# Reshaping a minibinder, a few residues at a time

The target is a pectinesterase inhibitor domain-containing protein from Dioscorea.

Target sequence: MGLLKVSSILIIFTTTLLNPLTIMSMQQQEEQVTGFMTTDEDLISKTCNQTSYSDVCMSTLLSNSSTHNATVADLAAVSIIATTSHAINTTAIIAAMINGSGDDLDQCLNDCSVEYGDAVSELQEAVEALQRCDYETVNVKVSAAMTNSDTCEGGFEDEGESSPLTQRNEFFFKLCSNALAIVKLLG

Starting binder, 67 residues: MKKEEKKEQLKKFQKLLDKFDEIYEKGKGFSPEFDEAYKREKDSAEEEVKDIESEIDSIEEVLEKKK

A model of the two together, with the target as the first chain:
Amino acid sequence: MGLLKVSSILIIFTTTLLNPLTIMSMQQQEEQVTGFMTTDEDLISKTCNQTSYSDVCMSTLLSNSSTHNATVADLAAVSIIATTSHAINTTAIIAAMINGSGDDLDQCLNDCSVEYGDAVSELQEAVEALQRCDYETVNVKVSAAMTNSDTCEGGFEDEGESSPLTQRNEFFFKLCSNALAIVKLLG
Amino acid sequence: MKKEEKKEQLKKFQKLLDKFDEIYEKGKGFSPEFDEAYKREKDSAEEEVKDIESEIDSIEEVLEKKK
């Protein structure tokens, strides 16, 4: 009685673990466990793994997740709106830094305000293009916005000023880079 | 001078917020995620407006004390 039960258990374990169909089922079960995230969270994770700055991508897209079954196009739209918001908020930070003296620092900060205003205009065109599935235009416009932040940063260097916006400019660059990577998945 | 410059920057910021609203109107209904992202980011931007206005008020208070 006890010996037969042990043999039956051992046979079940060995055939279950070594059977190719069982191994495939266990692998599928592990994938299912790791895929127990919501539909949006699973898509966000897979999408952000395609970006160069996945931590920034995750924080941006998870903050705006919903119960809706999001598409990659939806995630691209969210990414571009968050990028636009960062540009607008950077102009507010610039406003806080400007002292009205008209010195070289104030001039560099005003130039950055212009660059980020231009970036907002480019990102507006990117959203319009995304709605018509014109992914080439989205790419061009987001890349132009990305260049605006580089121009802002470079302006301080050109004047021999230490940039107070380096972290803001770097973060904006990462947002643009991630948006470009997400749009590339669309076409 | 500092007060006037801050008021000029506030006007520039308000113009960008108007453009942000235009972006939303052109993308409205794209998805629930887009609409929610706009609302969150707009709320954040409105807090920045309040901060700039508070800074202007602080400058005005200092100037009144110098009279």

Every structure and binding effect here is computed rather than measured.

## F13Q and G27M

Do F13Q and G27M make a stronger binder than the starting design, or a weaker one? A far stronger one, by prediction.

On the binder's first helix, F13 rests against the target's I88 and A92. Glutamine stays beside A92 and adds hydrogen bonds to T91 and the backbone of I88 and A92. Further along, glycine only grazes the target's Q131, whereas M27 lies against it and V127. Either the polar anchor or the filled gap could explain the gain. Both carry forward in the current lead.

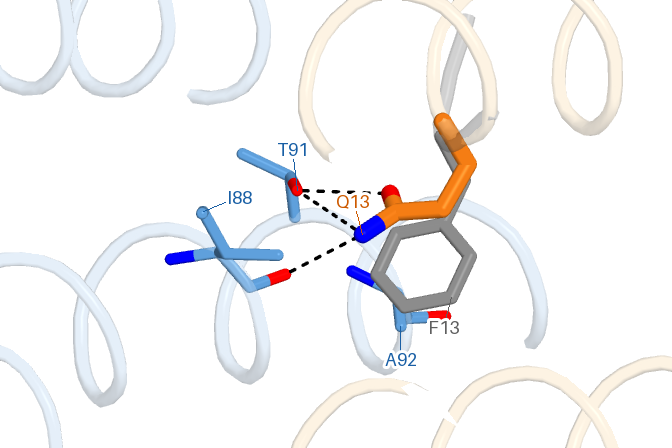
F13Q beside I88, T91 and A92, with the old side chain gray, the new one orange and target residues blue. The close-ups each come from a single predicted structure, whose polar contacts are dashed; the text goes by what most predictions agree on, which may be fewer bonds.

## Q9I, F20M and Y38I

What do Q9I, F20M and Y38I do to binding? They are predicted to impair it severely.

The variant has no reliable placement on the target. In the current lead, Q9 hydrogen-bonds to the target's N110, F20 covers I81, T84, S85 and I88, and Y38 touches I81. Removing both rings around I81 may cost too much packing.

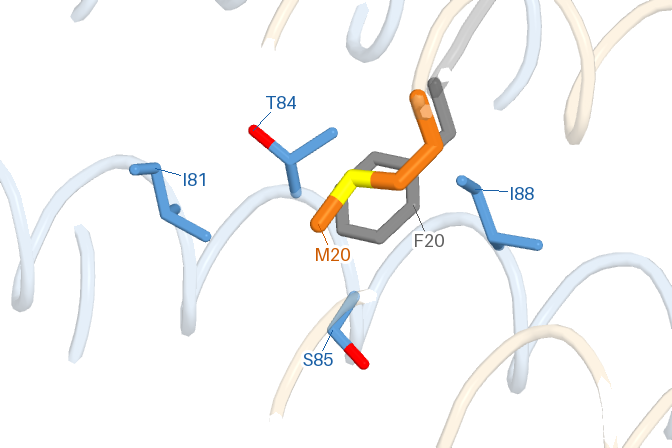
F20M with the target's I81, T84, S85 and I88.

## E22I, E41D and E48D

Might E22I, E41D and E48D weaken the binder? Yes, predicted binding is much weaker.

No convincing complex emerges. Isoleucine cannot reproduce E22's hydrogen bond to the target's Q124. On the second helix, the aspartates shorten side chains that reach the target's A82 and S85 (E41) and A92 (E48). The blame can't be divided.

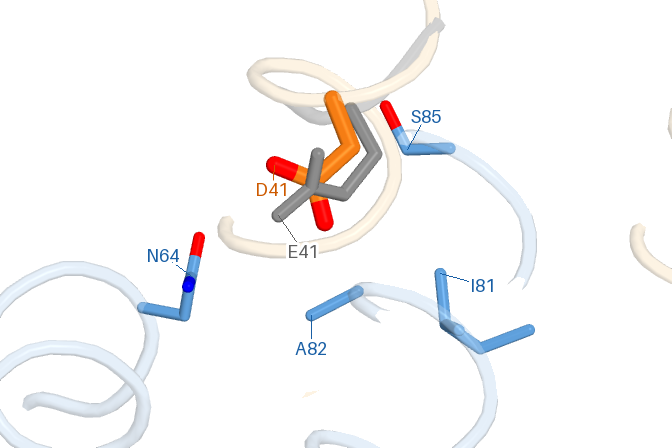
E41D near the target's A82 and S85.

## K6Q and I23V

What is the expected outcome of K6Q and I23V? Binding is likely far below the current lead's.

Q6 preserves lysine's hydrogen bonds to the target backbone at A95, A96 and I98, though it lacks the charge. V23 still touches the target's Q124 but no longer reaches V127. Lost hydrophobic contact is a plausible cause, as is the lost charge.

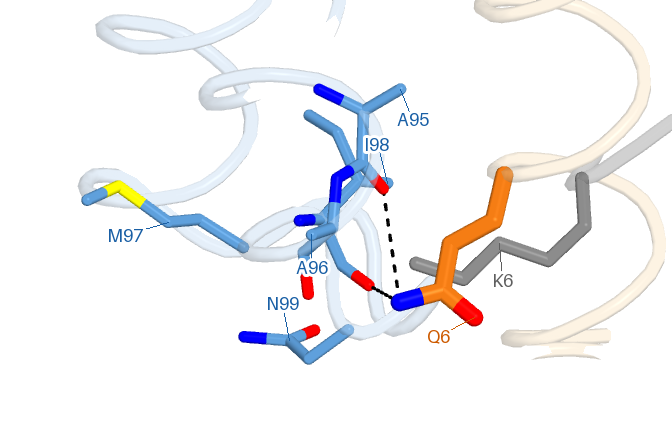
K6Q beside the target's A95, A96 and I98.

## Q9I and S44L

Is binding worse or better with Q9I and S44L? Worse, in the prediction.

I9 gains contact with the target's I98 but gives up the hydrogen bond to N110, and the binder's E5 slips off I98 and G100. Position 44 only skims the target's N89 with either side chain, so the leucine seems to add grease with little to bury it against.

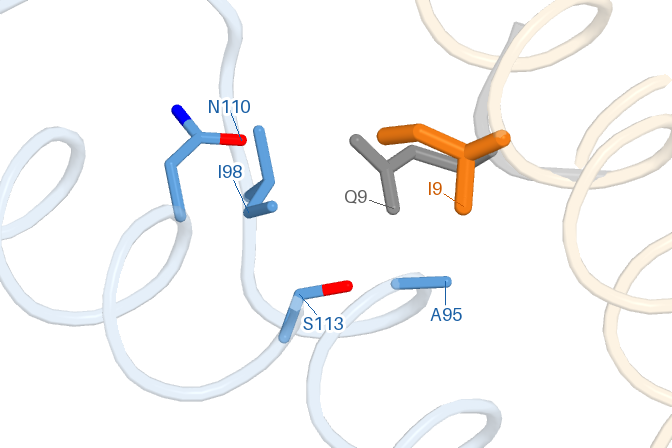
Q9I among the target's A95, I98, N110 and S113.

## M27L and E33L

Is the M27L, E33L variant stronger or weaker than the current lead? It is modelled as weaker.

L27 keeps methionine's partners, the target's V127 and Q131. L33 removes a negative charge near the target's D74 and trades T67 and A70 for H68 and V78. That sounds helpful, and the contacts don't clearly explain the decline, although the binder's F30 does leave Q131.

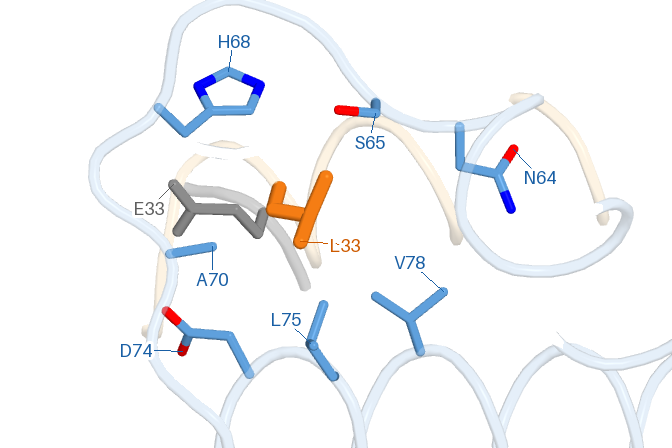
E33L near the target's H68, A70, D74 and V78.

## E5A, E22T and E41D

How do E5A, E22T and E41D affect binding? They leave predicted binding about the same.

A5 largely lets go of the target's I98 and G100, and T22 loses the hydrogen bond to Q124. D41 gives up A82 but still bonds to S85. The lost contacts may be dispensable, or offset by new ones at the target's N64 and N99. The current lead stays.

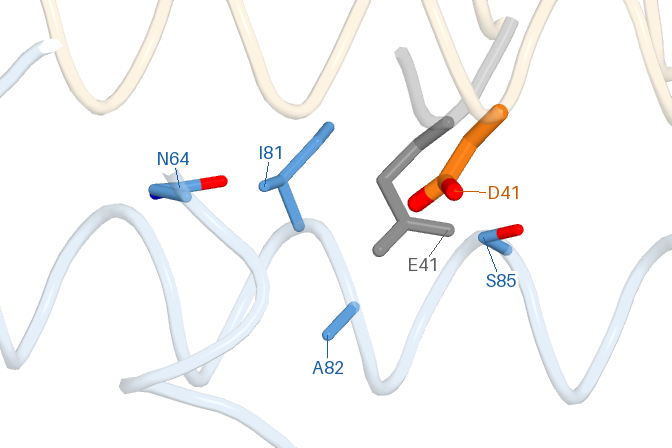
E41D with the target's N64, I81, A82 and S85.

## Q9Y, L16F and E41N

Would Q9Y, L16F and E41N make this a weaker binder? Yes, far weaker by computation.

The model finds no dependable docking. L16 normally nestles among the target's I88, T91 and V120, where a ring may be too bulky. Tyrosine also enlarges position 9, by the target's A95, and asparagine shortens position 41, by S85, so any of them could contribute.

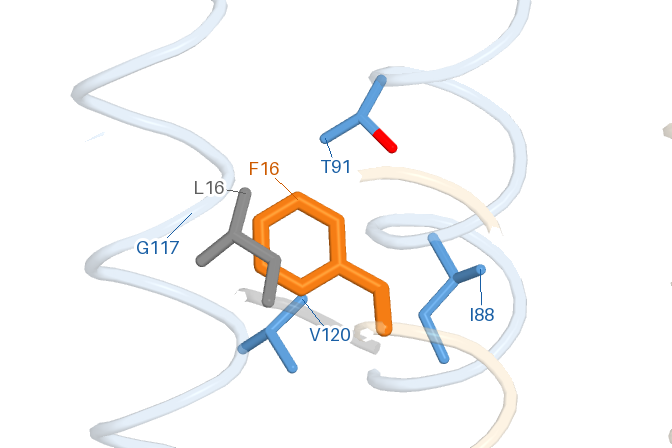
L16F amid the target's I88, T91, G117 and V120.

## A37P and E41D

How should A37P and E41D compare with the current lead? Binding is likely much impaired.

A37 sits against the target's V78. Proline loses that contact, and the nearby binder residue F34 shifts from the target's A77 and I81 to V78. D41 stays at S85. Since E41D was tolerated alongside E5A and E22T, the likelier culprit is proline, which breaks a helix's backbone hydrogen bonding.

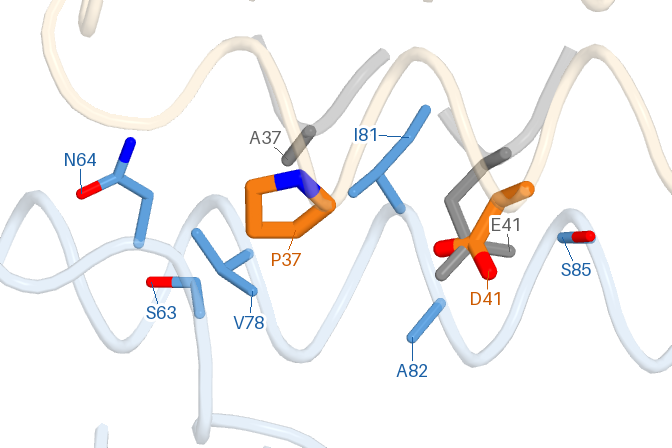
A37P and E41D facing the target's S63, V78, A82 and S85.

## I23Y and E41D

Do I23Y and E41D make binding worse or better? Far worse, the prediction says.

This variant finds no credible bound position. I23 ordinarily fits against the target's Q124 and V127, and tyrosine may overfill that space. E41D again shortens the side chain facing S85, but its earlier tolerance points suspicion toward the ring.

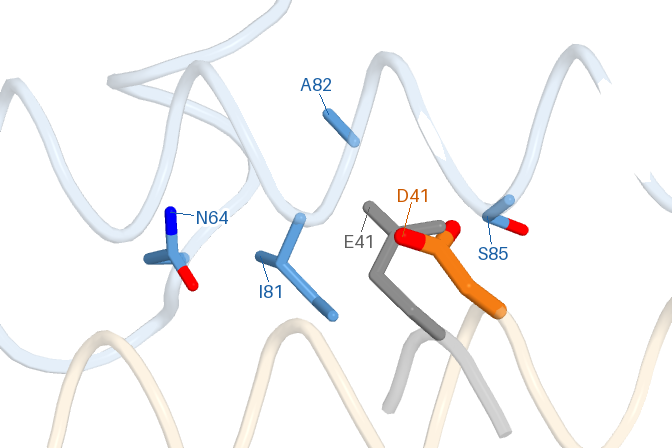
E41D alongside the target's I81, A82 and S85.

## E22K and A45N

Do E22K and A45N give a stronger binder or a weaker one? A stronger one, as modelled.

Alanine at 45 hardly reaches the target, while asparagine hydrogen-bonds to S85 and N89 and leans on I88. A small amide suits these polar neighbors. K22 loses the bond to the target's Q124, though its positive charge may suit this acidic target. N45 offers the more visible explanation, but neither change is tested alone. Both join the current lead.

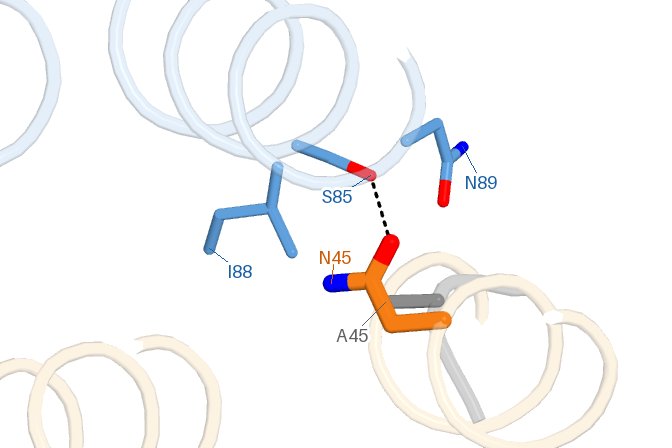
A45N beside the target's S85, I88 and N89.

## K2E and I23M

What happens to binding with K2E and I23M? It is predicted to fall.

Position 2 only brushes the target's N99 either way. M23 reaches beyond Q124 to the target's I81, T84 and V127, but the binder's K26 loses its salt bridge to E128 and F20 loses S85. Methionine may nudge its neighbors aside, or the added negative charge may hurt.

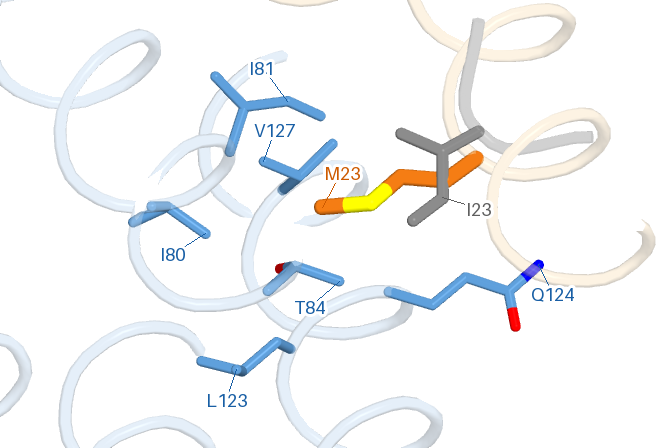
I23M near the target's I81, T84, Q124 and V127.

## K2E, I23M and E33G

Is the binder weaker with K2E, I23M and E33G together? Yes, it is computed to be weaker than the current lead.

E2 and M23 sit as in the previous trial. Glycine removes E33's charge near the target's D40 and D74, but also the hydrogen bonds it makes in this lead to S66 and H68. Any relief from repulsion is apparently too little to rescue the pair.

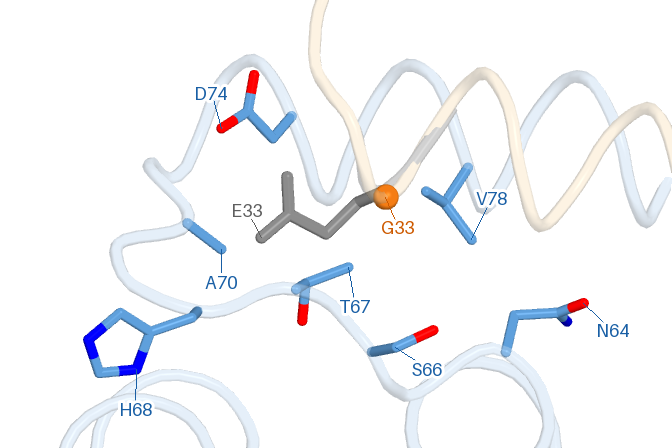
E33G near the target's S66, H68, A70 and D74.

## K12G and E55F

What outcome is expected from K12G and E55F? Likely a large loss of binding.

No trustworthy complex forms, and the contacts don't say why: K12 is only marginally in touch with the target's N110, and E55 with A96. Glycine may destabilize the first helix, or the new ring may sit poorly on the second.

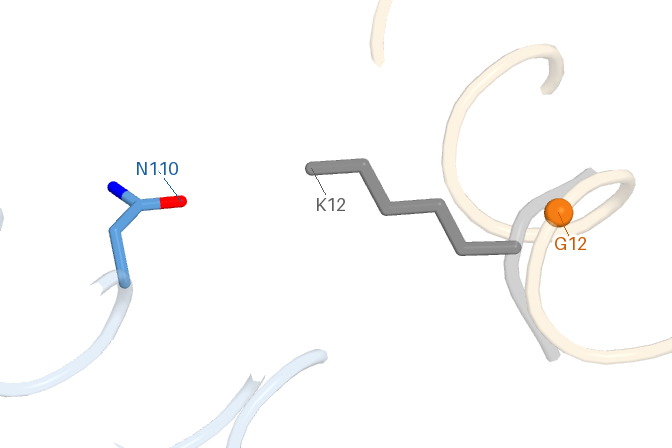
K12G near the target's N110, with the variant laid onto the earlier design's pose.

## Q9L, F20L and E46D

Is binding worse or better after Q9L, F20L and E46D? It is predicted to be much worse.

L20 keeps the target's I81, T84 and I88 but loses S85. L9 adds I98, while the binder's K6 loses its bond to the A95 backbone. Position 46 makes no lasting target contact. As with F20M, losing the broad ring may matter, though both variants also change Q9.

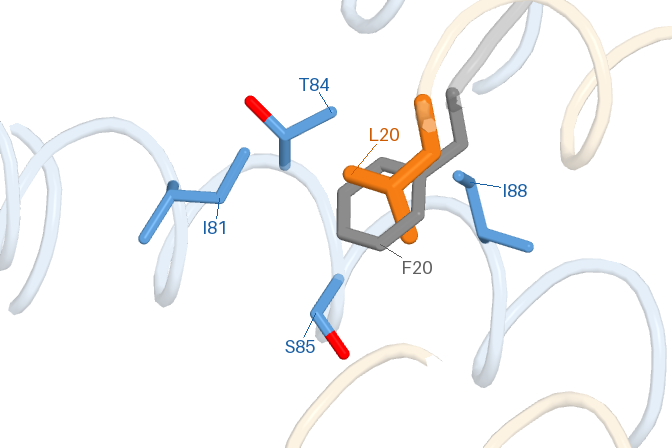
F20L against the target's I81, T84, S85 and I88.

## K19N and F30A

Do K19N and F30A leave the binder stronger or weaker? Much weaker, by prediction.

The model cannot settle on a binding position. K19 lies along the target's V120 and hydrogen-bonds to S121, while F30, in the binder's loop, covers A73, A77 and Q131. Both replacements are shorter and probably fall short of those partners.

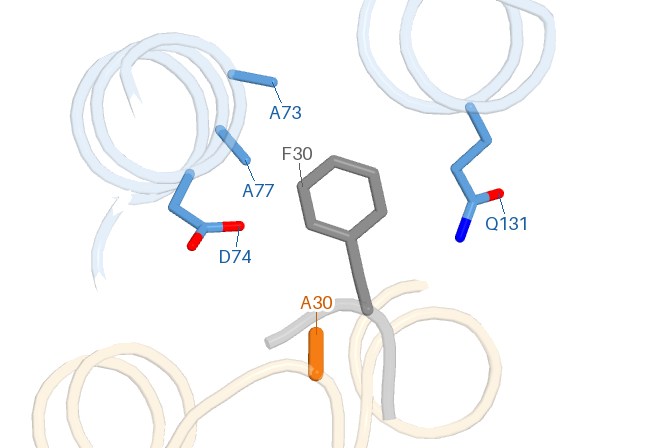
F30A opposite the target's A73, D74, A77 and Q131.

## E5K and R40H

What effect do E5K and R40H have? They reduce modelled binding.

K5 keeps the target's I98 but loses G100. Arginine at 40 hydrogen-bonds to the target's S63 and N64, whereas histidine scarcely reaches N64. The binder's E36 also comes away from S65, suggesting a looser hold on this polar stretch.

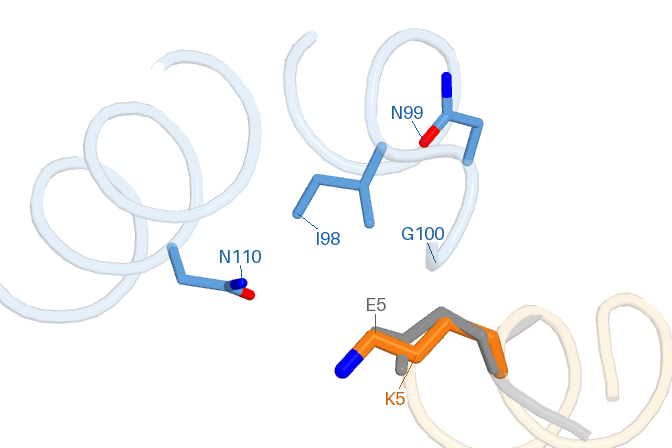
E5K near the target's I98, N99 and G100.

## F30Y, E36Y and E48G

Might F30Y, E36Y and E48G weaken binding? No, predicted binding is in fact stronger.

Y30 keeps a ring against the target's A77 and Q131, though it loses A73. Y36 exchanges hydrogen bonds at the target's S65 and S66 for packing against N64 and S66. G48 nearly gives up A92, while the binder's N45 gains a bond to the S85 backbone. Shedding two negative charges may also help. No change earns the credit alone, and all three are kept.

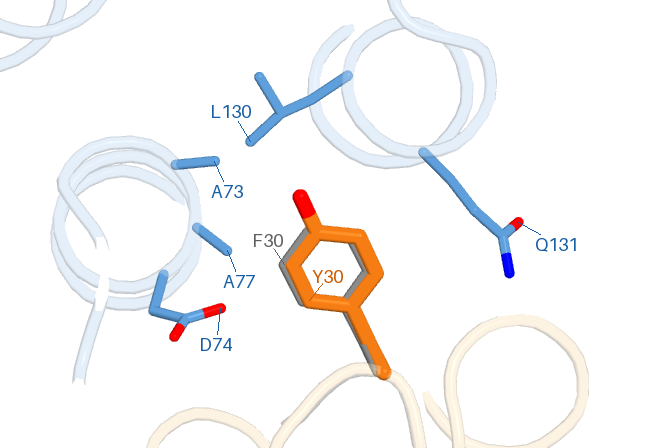
F30Y with the target's A73, A77, L130 and Q131.

## What this target wants

The best design carries F13Q, E22K, G27M, F30Y, E36Y, A45N and E48G. It has a confidently modelled interface and is predicted to bind far better than the start.

Final sequence: MKKEEKKEQLKKQQKLLDKFDKIYEKMKGYSPEFDYAYKREKDSNEEGVKDIESEIDSIEEVLEKKK

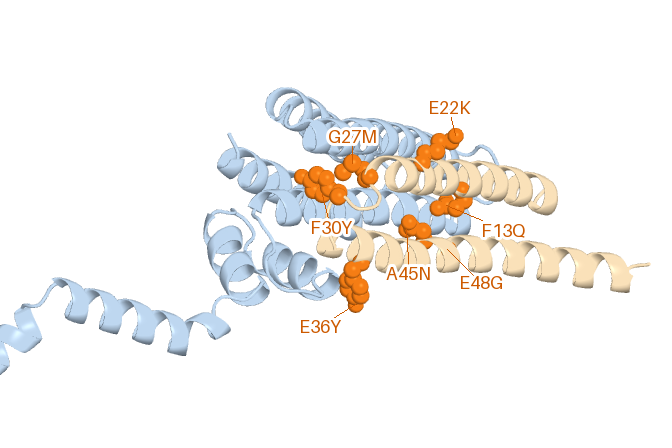
The final complex, with the target pale blue, the binder pale orange and side chains that differ from the start as orange spheres.

Since the changes came in groups, each preference is an inference. The predictions favor a well-fitted hydrophobic strip on the binder: leucine at 16, phenylalanine at 20, isoleucine at 23, methionine at 27 and rings at 30 and 34. Together these cover the target's A77, I81, I88, V120 and V127.

Around that strip, they favor polar side chains that reach a partner. The binder's Q13 bonds to T91 and nearby backbone, and N45 to S85 and N89. K6 meets the backbone at A95 and I98, K19 meets S121, K26 pairs with E128, and R40 holds S63. Positions 5, 22, 41 and 48 seem more adaptable.

The predictions argue against resizing 16, 20 or 23, trimming 19 or 30, making 9 hydrophobic, and putting proline at 37. Even E33, despite its acidic neighbors on the target, is worth keeping over leucine or glycine on this evidence.